# Designing a nanobody against a YlbF family regulator

The target was a YlbF family regulator from an unclassified Limosilactobacillus: MVVNIYDTANEMEEQMNKTQEFTALKKAFADMQADPDSMLLFTKFQSKQMELQKKQQTGQQPTQDEIKEMQDLAQQFSAKPLIKNLMEKEQAMDNMLQQLNEIITGPIRNLYNSVMPNPNQDKDQK

The starting nanobody (VHH) was: QVKLQESGGGLVQPGGSLRLSCASSVPLVGLYGMGWYRQAPGKQRELVAGIKLLSLTNYADSVKGRFTISRDDAKNTVFLQMNSLTTEDTAVYYCNAKQRELGEYVRYWGQGTQVTVSS

Predicted complex (target, then binder):
């Protein structure tokens, strides 16, 4: 083996704890856990979401009452400031992970682009 | 497995409007979130707008005040209303859905719809 890419991946995991994105996410999660009303609603929402996902996996459809109950929970859940903040930090973290994936897959994408025509025509070369 | 189908793209003049639709094969309440991404030629794919739960939205700075994401649970569909379009908005627009699966986030992508802003 010329290079062990997993040594680099383990180093990236260690650095993850130091990123602004992960630090903010960790704090947002801790703040929610420290608020009993928000944590109770989070748990209730997660439990109902898992039930719906399980029904999907078994081919069952949710009833109209189940959908309305979930919508009601989601509205209560999204109205909590601590949960809104958590979801904003989750989005920031997701954006970072997406950018990392683009970087990691770049060599494969560049290799295939070198032997194939570019499917997009760049008219203004930006 | 979640399948996503975009529609509503096309050619529009600067200053014009378009409304994109993304139909989901599953009820939206079972998804962690949905969103719209775009990719212009030679650029990285970027988030345009996201919606989680019923109404928790977020937007890229470049589209705030011009674009609005919304959802219709009865139709299992998410929409992106795009107003005051400029040539900088020209891109392939992709619908995205996220679902949590055993400690991981699983992403589903539509095929994309072309939006072209030109005179």
């Amino acid at each position: 083996m010329v290079v062990n890419i997993y040594d680099t991946a383990n180093e990236m995991e260690e650095q993850m704890n130091k990123t602004q994105e992960f630090t903010a996410l960790k704090k947002a999660f801790a703040d929610m856990q420290a608020d009993p009303d928000s944590m109770l609603l989070f748990t209730k929402f997660q439990s109902k979401q898992m039930e719906l996902q399980k029904k999907q996996q078994t081919g069952q459809q949710p009833t109209q009452d189940e959908i309305k109950e979930m919508q009601d929970l989601a509205q209560q859940f999204s109205a909590k400031p601590l949960i809104k903040n958590l979801m904003e930090k989750e989005q920031a973290m997701d954006n970072m992970l997406q950018q990392l994936n683009e970087i990691i897959t770049g060599p494969i994408r560049n290799l295939y682009n070198s032997v194939m025509p570019n499917p997009n025509q760049d008219k203004d070369q930006k | 497995q979640v399948k996503l189908q975009e529609s509503g793209g096309g050619l529009v003049q600067p200053g014009g409007s378009l409304r994109l639709s993304c139909a989901s094969s599953v009820p939206l309440v079972g998804l962690y979130g949905m969103g719209w991404y775009r990719q212009a030629p030679g650029k990285q794919r970027e988030l345009v707008a996201g919606i989680k739960l019923l109404s928790l939205t977020n937007y890229a700075d470049s589209v705030k005040g011009r674009f609005t994401i919304s959802r219709d649970d009865a139709k299992n569909t998410v929409f992106l209303q795009m107003n005051s379009l400029t040539t900088e908005d020209t891109a392939v627009y992709y619908c995205n859905a996220k679902q949590r699966e055993l400690g991981e986030y699983v992403r589903y992508w539509g095929q994309g719809t072309q939006v072209t802003v030109s005179s």

Residues are numbered sequentially along each chain, not by an antibody scheme. All structures and binding outcomes described here were computed, and none was measured at the bench.

The site was largely helical. The nanobody's first binding loop, CDR1, met target Gln49, Gln56, Pro62, Met70 and Glu90. CDR2 covered a hydrophobic patch that included target Phe45, Ala74, Phe77 and Met87, while CDR3 reached the polar target residues Gln53, Asp94 and Gln98. Each trial mutated the best nanobody so far, called the parent sequence.

## Trial 1: Position 53

Mutating leucine 53 to alanine improved predicted binding, and the change was kept. Leucine had touched target Phe45, Ala74, Phe77, Ser78 and Met87, of which alanine retained Phe77 and Met87. Contacts appeared elsewhere, including a hydrogen bond from binder Ser55 to target Ser78. The smaller side chain may have let the loop settle more comfortably against the patch.

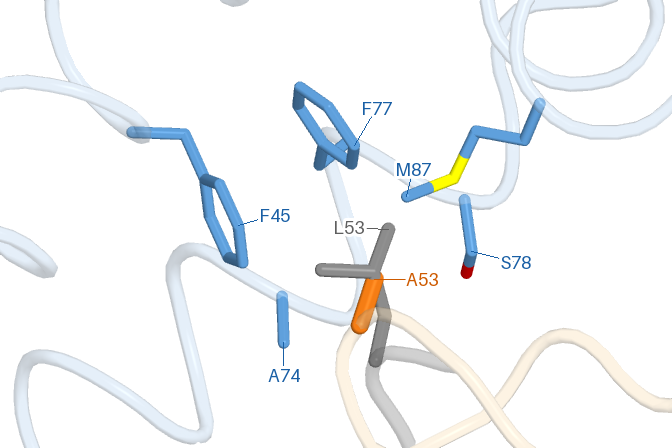
Leucine 53 (gray) to alanine (orange), with target Phe45, Ala74, Phe77, Ser78 and Met87 in blue. These views use one predicted model apiece and draw its polar contacts as dashes; some don't hold up in repeat predictions, and the text doesn't count them.

## Trial 2: Position 56

Changing leucine 56 to alanine caused a large predicted loss, so the parent sequence stood. This CDR2 leucine had rested against target Ser78, Lys84 and Met87, and without it the nanobody could not be placed reliably. Its nonpolar bulk probably helped anchor the loop.

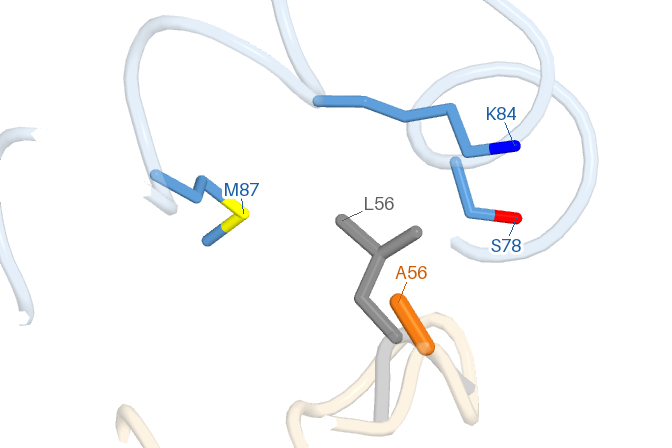
Leucine 56 to alanine, overlaid on the parent's pose, with target Ser78, Lys84 and Met87.

## Trial 3: Position 107

Arginine 107 to glutamine left predicted binding essentially unchanged and was not adopted. The CDR3 arginine had formed a salt bridge with target Asp94 and a hydrogen bond with target Gln98, whereas glutamine found no lasting partner. Those bonds apparently added little, perhaps because water competes well for polar groups.

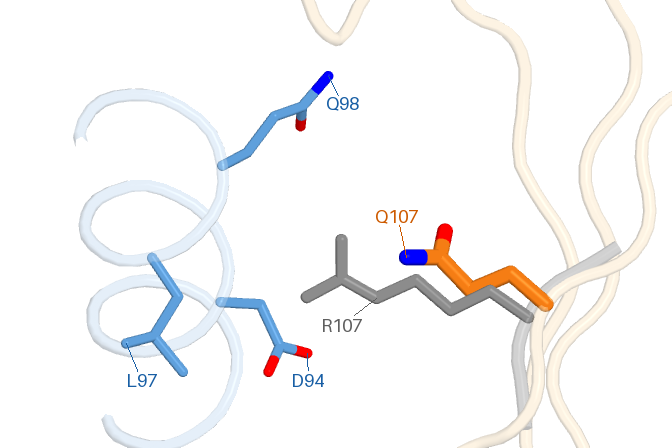
Arginine 107 to glutamine, with target Asp94, Leu97 and Gln98.

## Trial 4: Positions 55 and 105

Serine 55 to valine, together with tyrosine 105 to phenylalanine, outperformed the parent sequence in silico, and both were carried forward. In CDR2, a hydrogen bond to target Ser78 gave way to packing against target Ala74. In CDR3, a hydrogen bond to target Glu90 gave way to packing against target Glu90 and Asp94. Removing hydroxyl groups may have made these surfaces cheaper to bury, although neither mutation could be credited separately.

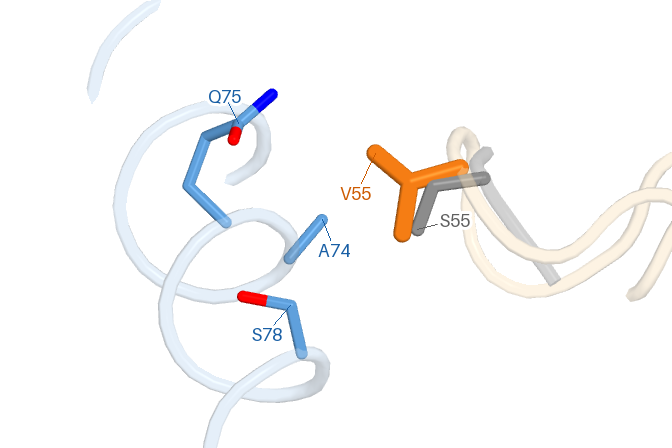
Serine 55 to valine, with target Ala74, Gln75 and Ser78.

## Trial 5: Position 52

Lysine 52 to glycine was computed to be unfavorable and was dropped. Lysine had leaned on target Met87, while glycine made no stable contact, and neighboring CDR2 contacts rearranged. Lysine's hydrocarbon stem suits a methionine partner, so lost packing could explain the result, as could glycine's extra flexibility.

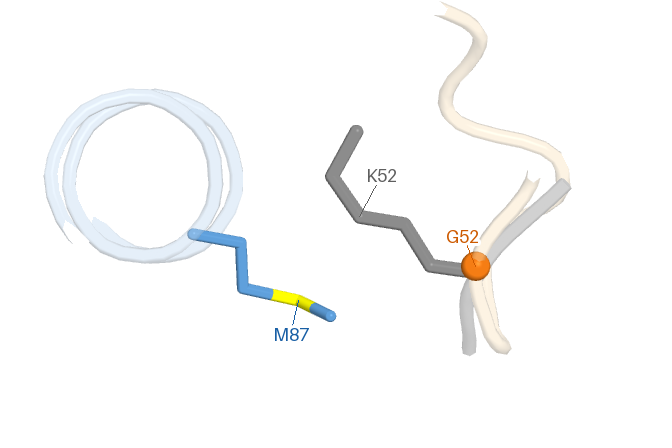
Lysine 52 to glycine, with target Met87.

## Trial 6: Position 105

Phenylalanine 105 to leucine was predicted to be tolerated, without a gain, so phenylalanine stayed. Leucine kept the contact with target Asp94 but not that with Glu90, and binder Tyr32 gained a hydrogen bond to the backbone of target Met87. An aromatic ring therefore seemed unnecessary here.

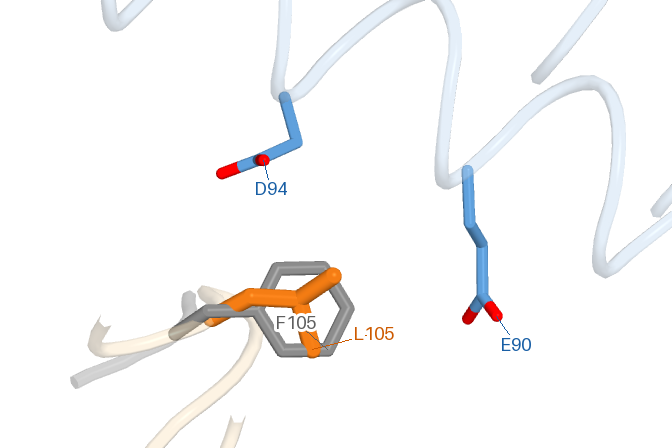
Phenylalanine 105 to leucine, with target Glu90 and Asp94.

## Trial 7: Positions 27 and 31

Proline 27 to methionine, paired with leucine 31 to asparagine, reduced predicted binding, and neither CDR1 mutation was kept. Methionine preserved proline's contacts with target Gln56 and Pro62 and added target Leu52, Lys55 and Gln61. Asparagine retained the backbone hydrogen bond to target Gln49, but binder Val29 lost its own. Either mutation might have unsettled the loop, despite methionine's wider reach.

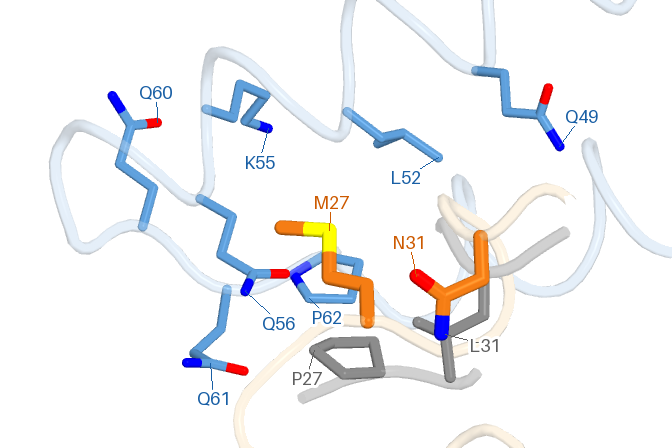
Proline 27 to methionine and leucine 31 to asparagine, with target Gln49, Leu52, Lys55, Gln56, Gln61 and Pro62.

## Trial 8: Position 54

Leucine 54 to tryptophan underperformed in silico and was discarded. Both side chains lay against target Met70, Gln71 and Ala74. However, binder Val29 lost its contact with target Met70 and its backbone hydrogen bond to target Gln49, suggesting that the bulky ring disturbed CDR1.

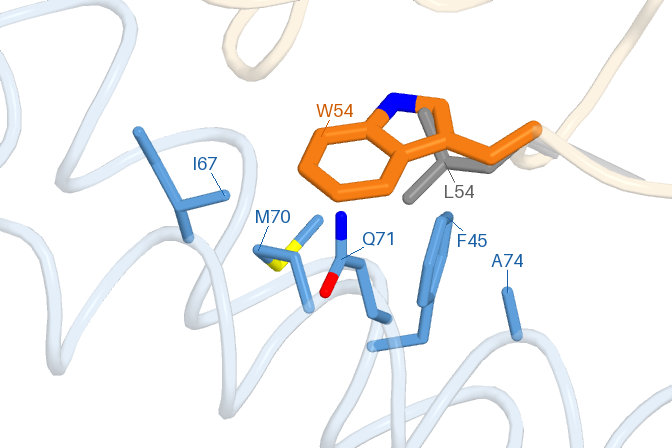
Leucine 54 to tryptophan, with target Phe45, Ile67, Met70, Gln71 and Ala74.

## Trial 9: Positions 32 and 104

Tyrosine 32 to tryptophan and glutamate 104 to leucine together gave a predicted gain and entered the parent sequence. In CDR1, tryptophan preserved tyrosine's packing against target Met87 and hydrogen bond to target Glu90, while also reaching target Gln91. In CDR3, glutamate had lacked a consistent partner, and leucine only grazed target Leu97. The broader ring may have helped, but so might the removal of a negative charge near an acidic stretch of the target.

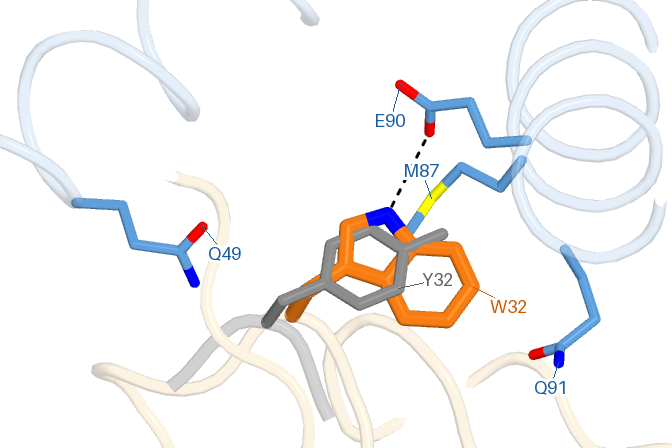
Tyrosine 32 to tryptophan, with target Gln49, Met87, Glu90 and Gln91.

## Trial 10: Position 31

After mutation of leucine 31 to tryptophan, predicted binding was about the same, and leucine was retained. Both residues bonded to target Gln49 through their backbone, and the large ring found no contact of its own, which may explain the lack of benefit.

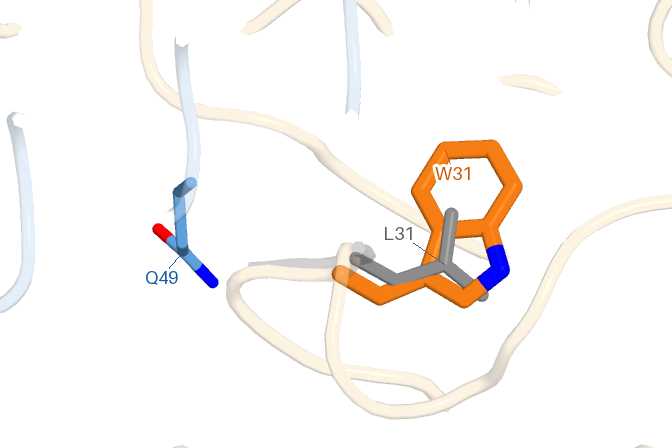
Leucine 31 to tryptophan, with target Gln49.

## Trial 11: Position 30

Glycine 30 to valine was predicted to be advantageous and was carried forward. Glycine had only brushed target Gln49 and Leu52. Valine sat against target Leu52 and Gln53, taking over the Leu52 contact from binder Val29. It plausibly filled unused space and may also have stiffened CDR1.

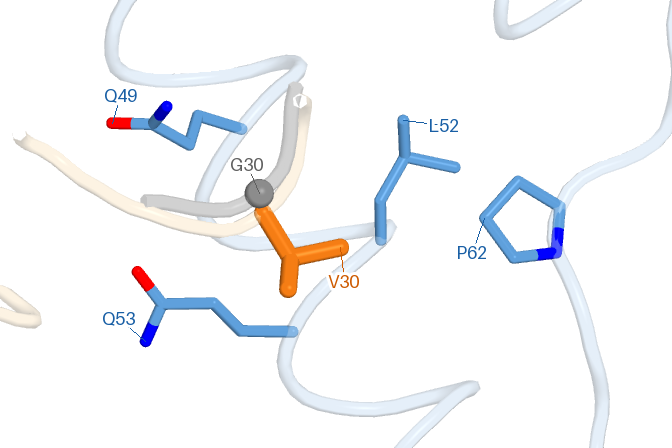
Glycine 30 to valine, with target Gln49, Leu52, Gln53 and Pro62.

## Trial 12: Position 31

Leucine 31 to asparagine, now tried alone, was predicted to be severely damaging and was rejected. The backbone bond to target Gln49 gave way to hydrogen bonding and packing with target Gln53. The pose shifted, and binder Val26, Pro27 and Val29 lost contacts. Since tryptophan had been tolerated in an earlier parent, a sizable hydrophobic residue here may maintain the loop's position, whereas a small polar one may draw it toward other partners.

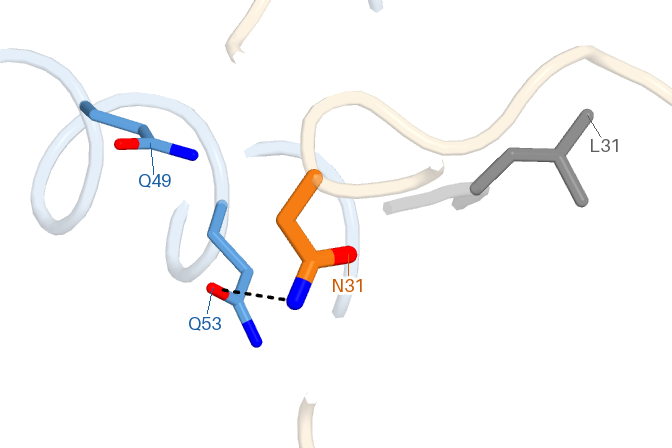
Leucine 31 to asparagine, with the parent overlaid on the new pose beside target Gln49 and Gln53.

## Trial 13: Positions 29 and 54

Combining valine 29 to isoleucine with leucine 54 to valine produced a predicted loss, leaving the parent sequence in place. Residue 29 exchanged target Ile67 and Met70 for Leu52 and Pro62. Residue 54 kept target Gln71 and Ala74 and picked up target Phe45, which binder Ala53 lost. Binder Trp32 also lost target Glu90 and Gln91. Even conservative mutations thus appeared to disturb neighboring contacts, though their separate effects were unknown.

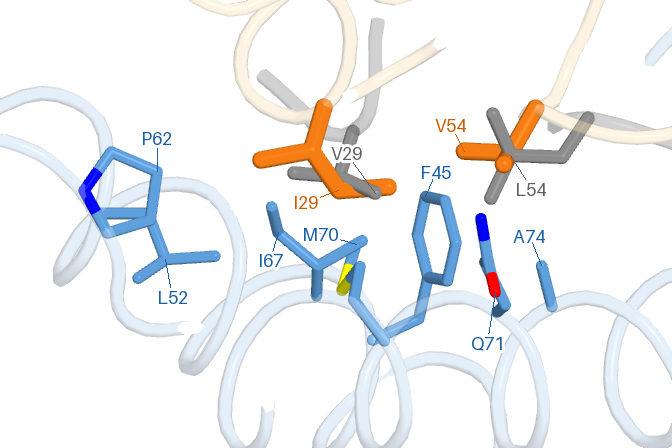
Valine 29 to isoleucine and leucine 54 to valine, with target Phe45, Leu52, Pro62, Ile67, Met70, Gln71 and Ala74.

## Trial 14: Position 56

Leucine 56 to alanine, repeated in the newer parent sequence, reduced predicted binding and was set aside. Leucine had contacted target Phe77 and Lys84, while alanine scarcely reached target Ser78. The loss was milder than in trial 2, but again suggested that a methyl group was too short.

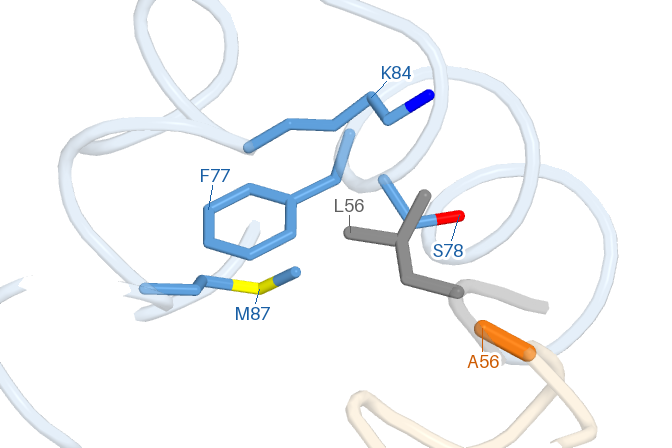
Leucine 56 to alanine, with target Phe77, Ser78, Lys84 and Met87.

## Trial 15: Positions 29 and 54

Valine 29 to threonine plus leucine 54 to threonine was computed to be highly unfavorable, and neither was kept. Residue 29 lost its backbone bond to target Gln49 and now merely skimmed target Ile67 and Met70. Residue 54 lost target Gln71 and hardly met Ala74. Hydroxyl groups probably suited this mostly nonpolar surface poorly, although either mutation could have dominated.

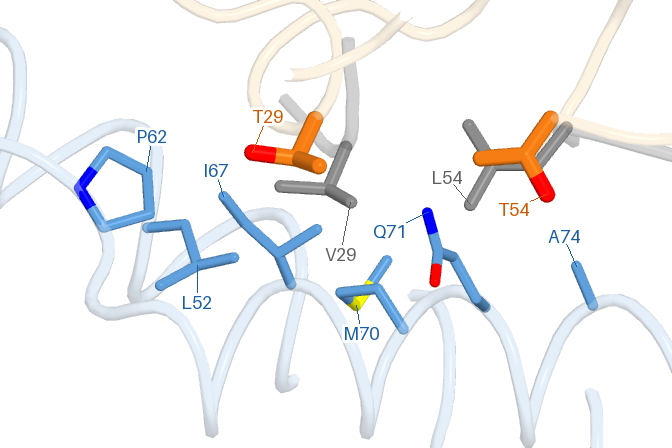
Valine 29 to threonine and leucine 54 to threonine, with target Leu52, Pro62, Ile67, Met70, Gln71 and Ala74.

## What the predictions favored

The best design came from trial 11. It had a confidently predicted interface and far outperformed the starting nanobody in silico, having acquired Val30, Trp32, Ala53, Val55, Leu104 and Phe105.

Its sequence was: QVKLQESGGGLVQPGGSLRLSCASSVPLVVLWGMGWYRQAPGKQRELVAGIKALVLTNYADSVKGRFTISRDDAKNTVFLQMNSLTTEDTAVYYCNAKQRELGLFVRYWGQGTQVTVSS

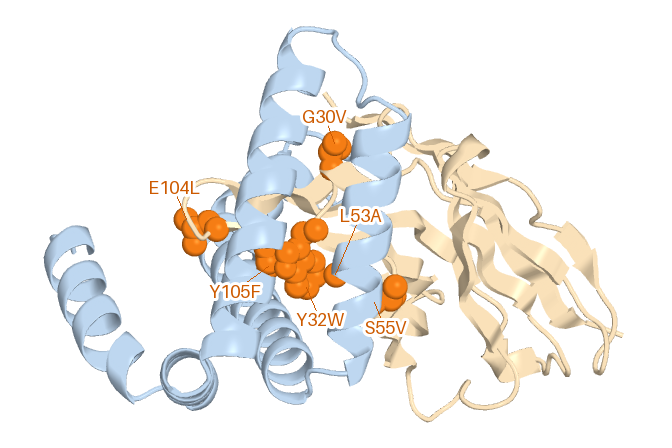
The final complex, with the target pale blue, the nanobody pale orange and the side chains that differ from the start as orange spheres.

The predictions favored nonpolar side chains of well-matched size. In CDR2, this meant a small Ala53 against target Phe45, Phe77 and Met87, Leu54 against target Gln71 and Ala74, and Leu56 reaching target Phe77 and Lys84, with binder Lys52 resting on target Met87. In CDR1, they favored Val29 against target Ile67 and Met70, Val30 against target Leu52 and Gln53, and a hydrophobic residue 31 with its backbone bonded to target Gln49.

Binder Val55 with Phe105, and Trp32 with Leu104, were supported only as pairs. In CDR3, Lys98 and Arg100 formed salt bridges with target Asp94 and Glu90, respectively, but were never varied, while position 105 accepted leucine and position 107 accepted glutamine.

The binder changes that the predictions argued against were glycine at 52, tryptophan at 54, alanine at 56, asparagine at 31, and the joint replacements at 29 and 54, especially with threonines.